The target was a plant protein, a leucine-rich repeat-containing N-terminal plant-type domain-containing protein from Petrosaviidae, or possibly one domain of it: MESGGQCFLLQTILWLVLSGRCYSSHLDVQCLMTLQRSLIDPDNNLKYSWNFENTTEGVICNFNGVECWHPDENKVLSLRLSNMNLQGKFPAGLENCYSLTVLDLSNNKFTGPIPDDISKRIPSAASLNLSYNGFSGNIPSNLSNCSYLNTLDLQHNQLTGTIPWQISTLKSIDNF

The starting design was a 71-residue minibinder: MEKLEKIIKKANELFEENPDIRSSPTLEGERIDDDPDNYGPYIRLYDEKSKIYYDIYVDKDGNVVVKEKPE

This is the structural model for those sequences.
């Protein structure tokens, strides 16, 4: 599935997604590529570090703000992109970082809503820091489906409305 | 679940009483303030007019506390 003989059959793509075995290394690269394309990086904090021309396994683990479970494998543990003057909406592609545990986007200039389907975007997250941005709209009740979440920081944004009662079901926070 | 439920209920009561308070929650299972005995979830709200933070948590005795902190 890694060679240059491209097979675009929908059935083949679906099978790869369903198999789920060692394919995560390829998905994590797609995660980072999609994320970079979805945001605006005026200070080039990512541009010169996030170079996808080198496809050697583990190269992404040396990217600015990227930490992997193991330094020689394409399996992202943490994305720490704080204080990089990043702009745009909530980044896309994160669902492909299958084992992402820490997401820190704090101290940037992100705007727009926190996605209503956030738990599908970051299913394995234990720590979510979106503080000091321009995120707006309501706090999505879907955050309660981020079942591993034990740290959530949304302070200093433009969020409105009440706090959804469903957030009280986040067991990892309450059992501390 | 019981602690976080009480905290959220209190936070929403404060929001309804004073709509100038912004919902800017921080939910952490760690130290709430300078008191080393205050661990657990808290919610922080911010009133932009008065520039006061409101920290809402459950203390060691099980009481819901609202603590004001100036910006």
């Amino acid at each position: 599935m890694e060679s240059g003989g491209q097979c675009f059959l929908l059935q083949t793509i679906l099978w790869l997604v369903l198999s789920g075995r060692c394919y995560s290394s390829h998905l994590d690269v797609q995660c980072l590529m999609t994320l970079q394309r979805s945001l605006i990086d005026p200070d080039n904090n990512l541009k010169y570090s996030w170079n996808f021309e080198n496809t050697t396994e583990g190269v992404i683990c040396n990217f600015n703000g990227v930490e992997c479970w193991h330094p020689d494998e394409n399996k992202v543990l943490s994305l720490r992109l704080s204080n990089m003057n990043l702009q745009g909406k909530f980044p896309a592609g994160l669902e492909n970082c299958y084992s992402l545990t820490v997401l820190d986007l704090s101290n940037n200039k992100f705007t727009g809503p926190i996605p209503d389907d956030i738990s599908k975007r970051i299913p394995s997250a234990a720590s979510l820091n979106l503080s000091y941005n321009g995120f707006s709209g309501n706090i999505p009740s879907n955050l309660s489906n981020c079942s591993y979440l034990n740290t959530l920081d949304l302070q200093h944004n433009q969020l409105t409305g009440t706090i959804p009662w469903q957030i009280s079901t986040l067991k990892s926070i309450d059992n501390f | 679940m019981e602690k976080l439920e009480k905290i959220i209920k209190k936070a929403n009561e404060l929001f309804e009483e004073n709509p100038d308070i912004r919902s800017s929650p921080t939910l952490e299972g760690e130290r709430i303030d300078d008191d080393p005995d205050n661990y657990g979830p808290y919610i922080r709200l911010y009133d932009e007019k008065s520039k006061i933070y409101y920290d809402i948590y459950v203390d060691k005795d099980g009481n819901v506390v609202v603590k004001e902190k100036p910006e």

The site lay mostly between target Asn150 and Phe176. The binder's first helix rested on target Thr162, Ile163, Ile167 and Ser168, while the following loop and first strand made backbone hydrogen bonds with target Leu154 and Leu152. Throughout, residues numbered above 71 belong to the target and the rest to the binder.

All structures and effects described here came from a structure prediction model, and real binding may differ. Each mutant was made from the best design so far, called the baseline, and compared with it.

## Mutant 1: position 53

Tyrosine 53, in the binder's third strand, was mutated to asparagine. The tyrosine had hydrogen-bonded to target His156. Predicted affinity stayed about the same, and the baseline was kept. Asn53 could not be placed with confidence, but the result suggested that the tyrosine's bond contributed little.

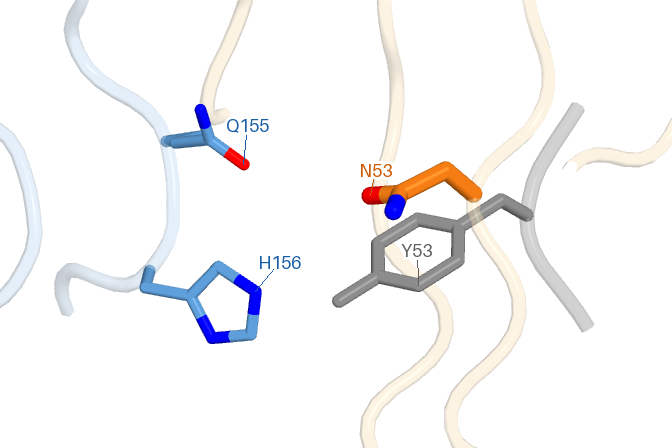
Tyrosine 53 (gray) to asparagine (orange), with target Gln155 and His156 in blue. The close-ups each come from a single predicted structure, whose polar contacts are dashed; the text goes by what most predictions agree on, which may be fewer bonds.

## Mutant 2: position 5

In the first helix, glutamate 5, which only grazed target Ser168, was changed to lysine. The mutation was predicted to be harmless but brought no gain, so it was not kept. Lys5 packed against Ser168, and binder Tyr46 met target His156, though neither contact appeared to matter much.

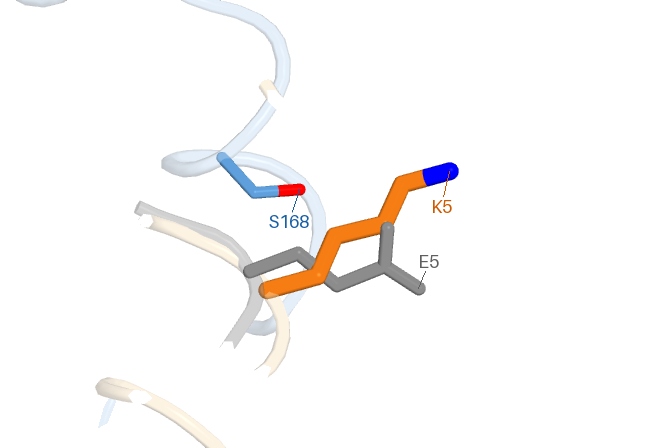
Glutamate 5 to lysine, beside target Ser168.

## Mutant 3: position 5

The same glutamate 5, at the edge of target Ser168, was mutated to arginine. This mutant was predicted to bind about as well as the baseline, which stayed in place. Arg5 also only brushed the serine. Since either charge was tolerated, the position seemed peripheral.

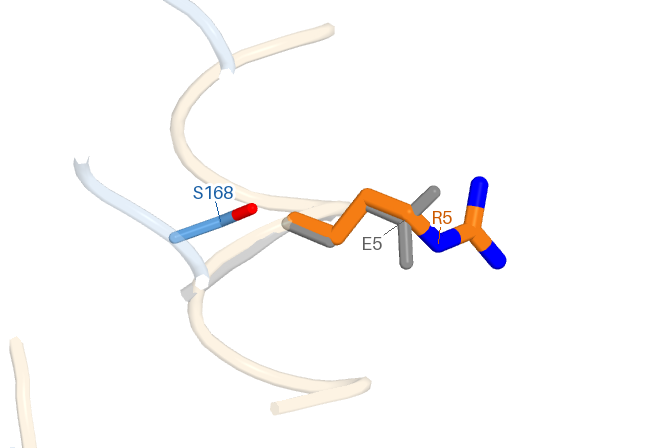
Glutamate 5 to arginine, beside target Ser168.

## Mutant 4: position 12

Asparagine 12 was changed to histidine. From the first helix, the asparagine had rested on target Thr162 and hydrogen-bonded to the backbone of Ile163. Predicted affinity decreased, and Asn12 was retained. The histidine's placement was uncertain. Its bulkier ring probably could not reproduce the amide's bond to the target backbone.

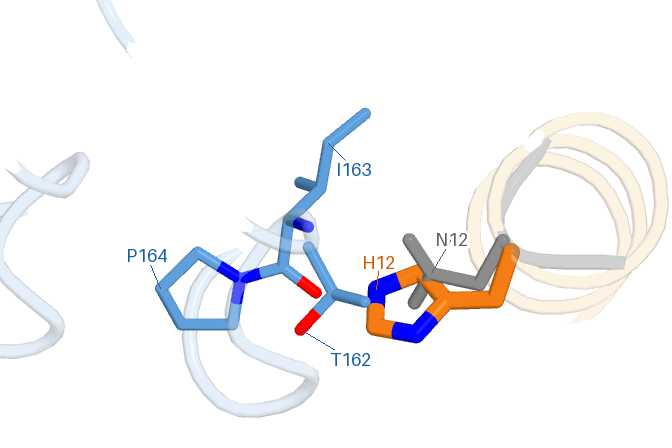
Asparagine 12 to histidine, overlaid on the baseline's pose, with target Thr162, Ile163 and Pro164.

## Mutant 5: position 30

Glutamate 30, a first-strand residue without consistent target contact, was mutated to glycine. The mutant was predicted to bind far better and became the baseline.

Gly30 lightly touched target Phe176. Binder Glu28 now packed against Thr151 and no longer sat close to the like-charged Asp153. Binder Tyr46 also gained contact with His156, while Pro25 stopped packing against Leu154. Removing the side chain may have let the strand settle against the target in a way that eased charge repulsion.

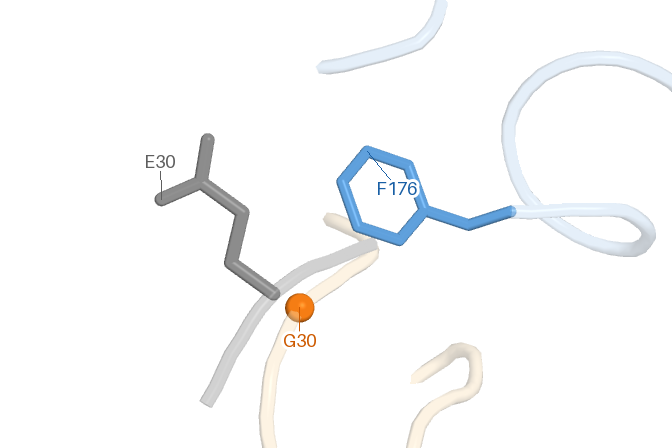
Glutamate 30 to glycine, with target Phe176.

## Mutant 6: position 25

Proline 25 was changed to glutamate. This loop residue had nestled against target Ile139 and Ile163, with backbone hydrogen bonds to Leu154 and Gln155. The mutation was predicted to weaken binding greatly and was dropped. No reliable placement emerged for Glu25. A charge would likely be poorly accommodated between two isoleucines, and the loop also lost proline's rigidity.

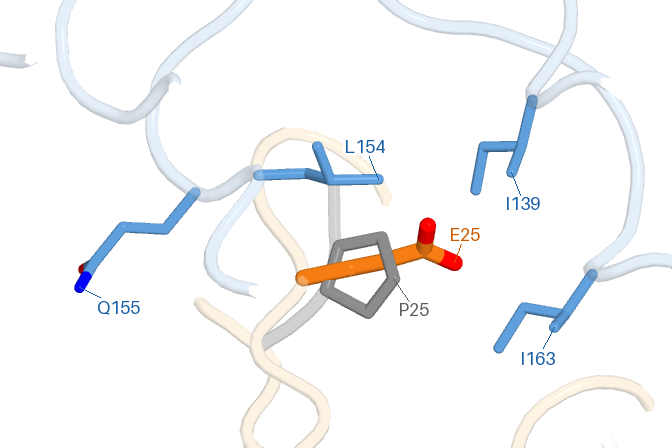
Proline 25 to glutamate, with target Ile139, Leu154, Gln155 and Ile163.

## Mutant 7: position 15

Phenylalanine 15, which lay against target Thr162 from the first helix, was mutated to tyrosine. Affinity was expected to remain about the same, so the baseline stood. Tyr15 contacted Gly161 and hydrogen-bonded to its backbone, and binder Pro25 regained packing with Leu154. The new bond perhaps only repaid the cost of taking the hydroxyl out of water.

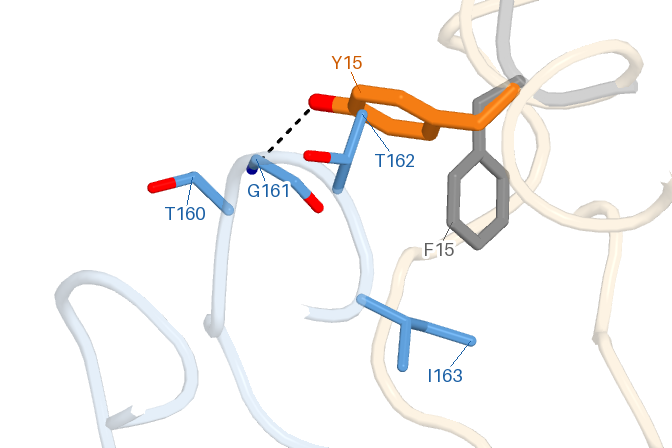
Phenylalanine 15 to tyrosine, with target Thr160 through Ile163.

## Mutant 8: position 23

In the loop, serine 23 was changed to valine. The serine had made only faint contact with target Leu159. This mutant was predicted to bind worse and was set aside. Val23 packed against Ile139 and Thr160, but binder Glu28 lost its contact with Thr151. The branched side chain may have gained local packing by displacing the strand that followed.

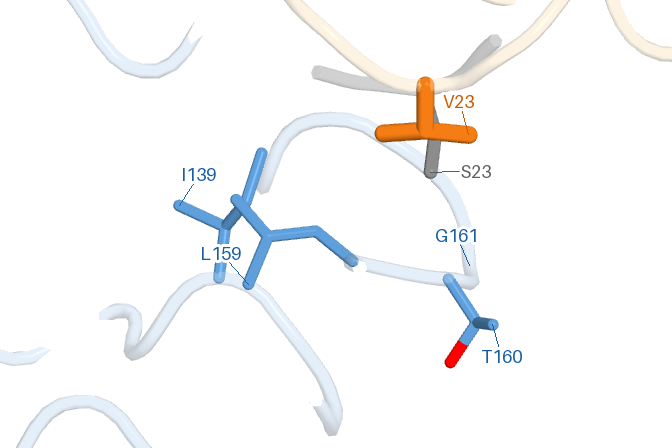
Serine 23 to valine, with target Ile139, Leu159, Thr160 and Gly161.

## Mutant 9: position 24

Serine 24, which sat against target Gln155 and hydrogen-bonded to the backbone of Asn157, was mutated to leucine. Predicted affinity decreased sharply, and the serine stayed. The leucine could not be positioned reliably. This polar stretch of the target probably had room for only a small side chain, and leucine also lacked a hydroxyl for bonding.

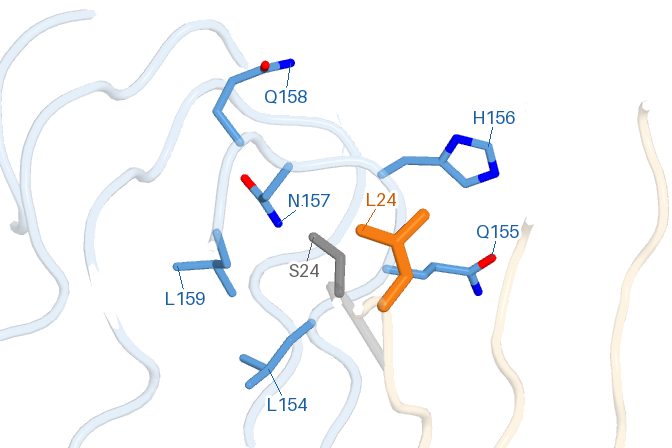
Serine 24 to leucine, with target Leu154 through Leu159.

## Mutant 10: position 2

Near the binder's N-terminus, glutamate 2 was changed to serine. The glutamate had just reached target Asp174. The mutation was predicted to be helpful and joined Gly30 in the baseline.

Ser2 lightly touched Ser168 and Asp174. Binder Arg22 gained a hydrogen bond to Gln158 and Pro25 packed against Leu154, although Met1 lost its backbone bond to Asp174. Removing a negative charge near the aspartate was a plausible source of the gain.

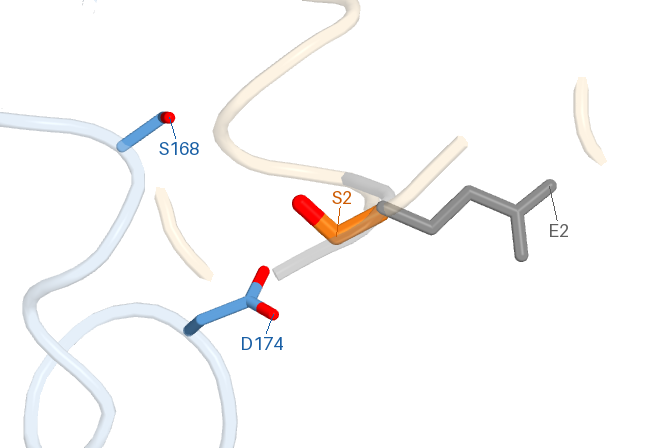
Glutamate 2 to serine, with target Ser168 and Asp174.

## Mutant 11: position 11

Alanine 11, a first-helix residue in slight contact with target Ile163, was mutated to glutamate. This was expected to reduce affinity greatly, and it was not carried forward. Glu11 pressed against Ile163, while binder Arg22 lost its hydrogen bond to Gln158 and Ser23 lost those to the backbones of Leu159 and Thr160. A larger, charged group against the hydrophobic isoleucine likely disturbed the neighboring binder loop.

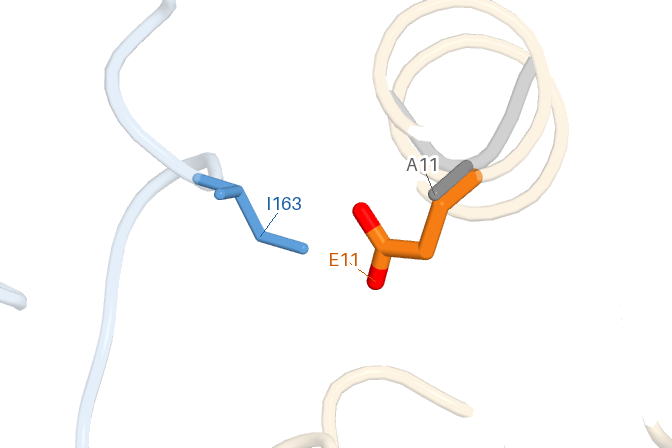
Alanine 11 to glutamate, beside target Ile163.

## Mutant 12: position 24

Serine 24, still resting on target Gln155, was changed to threonine. The mutation was predicted to be harmful, and the baseline was retained. Thr24 kept the Gln155 contact, but the hydrogen bonds from binder Arg22 to Gln158 and from Ser23 to the Leu159 and Thr160 backbones disappeared. Even with the hydroxyl preserved, an extra methyl seemed enough to unsettle the loop, consistent with the leucine result.

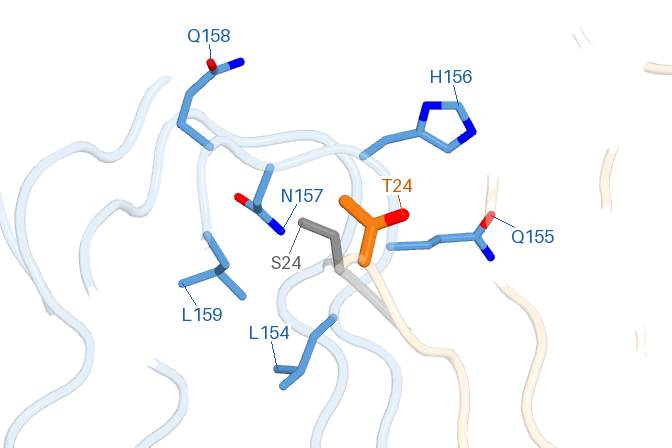
Serine 24 to threonine, with target Leu154 through Leu159.

## Mutant 13: position 26

Threonine 26, in the first strand, was mutated to leucine. The threonine had contacted target Asp153 and hydrogen-bonded to both it and Gln155. Predicted affinity increased greatly, and the mutant became the baseline.

Leu26 packed against the same two residues. Binder Glu28 gained a hydrogen bond to Thr151, while Ser23 lost its bond to the Thr160 backbone. Polar side chains also offer carbon surface, and covering it may have been worth more than hydrogen bonds that water could supply equally well.

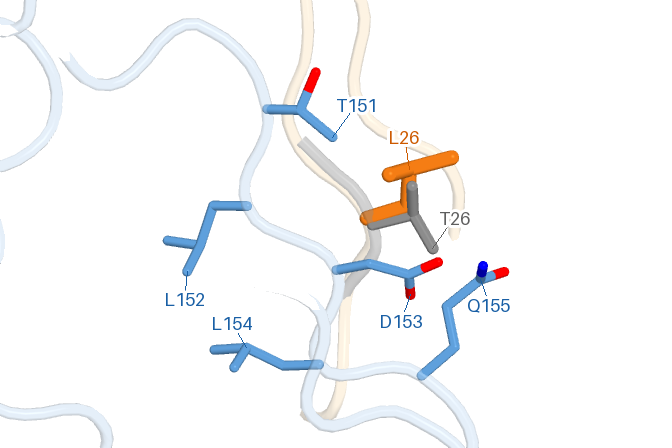
Threonine 26 to leucine, with target Thr151 through Gln155.

## Mutant 14: position 30

Glycine 30, which skimmed target Phe176, was changed to methionine. The mutant was predicted to bind far worse, so glycine remained. Met30 found no lasting target contact. Binder Tyr39 came away from Phe176, and the hydrogen bonds from Glu28 to Thr151 and from Arg22 to the Asn157 backbone were lost. Glutamate and methionine both fared poorly here, suggesting that glycine's small size or backbone freedom mattered more than charge.

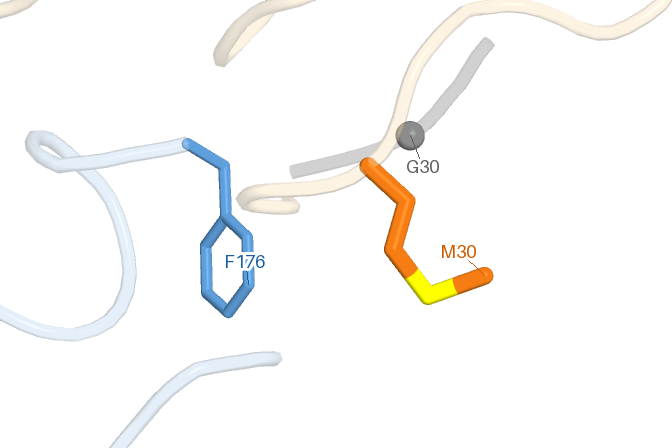
Glycine 30 to methionine, with target Phe176.

## Mutant 15: position 25

Proline 25 was mutated to leucine. In this baseline, the proline packed against target Ile139, Leu154 and Ile163 and shared a backbone hydrogen bond with Leu154. The mutation was predicted to weaken binding and was not kept.

Leu25 made backbone bonds with Leu154 and Gln155 and packed against Leu154 and Ile163, but no longer Ile139. Binder Leu27 gained contact with Ile173. However, Arg22 and Ser23 lost bonds to the Asn157 and Gly161 backbones, and Ser24 left Gln155. Leucine apparently suited this hydrophobic patch better than glutamate, yet could not shape the loop as proline did.

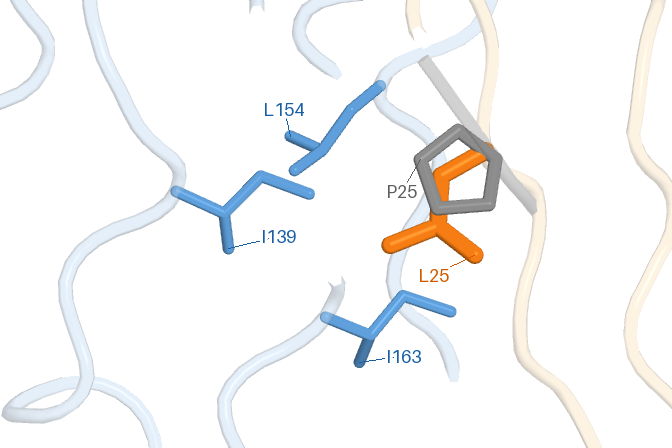
Proline 25 to leucine, with target Ile139, Leu154 and Ile163.

## The final design

The best design carried three mutations: glutamate 2 to serine, threonine 26 to leucine and glutamate 30 to glycine. It was predicted to bind far better than the start, and its interface was modelled with confidence.

Final sequence: MSKLEKIIKKANELFEENPDIRSSPLLEGGRIDDDPDNYGPYIRLYDEKSKIYYDIYVDKDGNVVVKEKPE

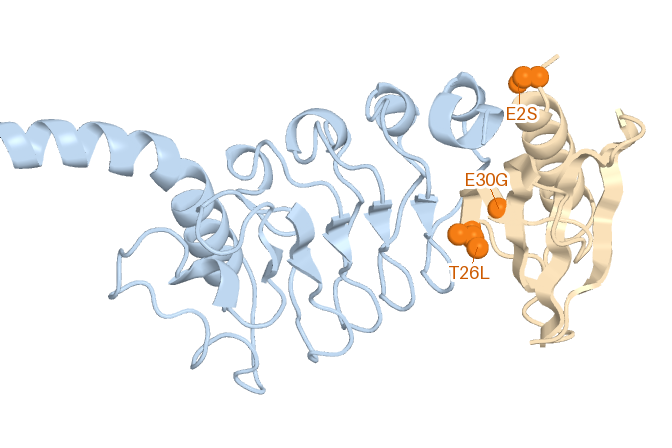
The final complex, with the target in pale blue, the binder in pale orange and the side chains that differ from the start as orange spheres.

## What the predictions favored

The modelled interface centered on target Ile163, surrounded by binder Ile8, Asn12, Phe15, Pro25 and Ile43. Backbone hydrogen bonds from Pro25 and Leu27 held the binder along target Leu152 to Leu154, while Leu4, Tyr39 and Pro41 covered Ile173, Asp174 and Phe176. Of these binder positions, only 12, 15 and 25 were varied.

The predictions favored asparagine at 12, small serines at 23 and 24, proline at 25, leucine at 26 and glycine at 30, with serine over glutamate at 2. Positions 5, 15 and 53 tolerated the substitutions tried. The predictions argued against negative charge facing the target's isoleucines from 11 or 25, added bulk at 12, 23 or 24, and long side chains at 30.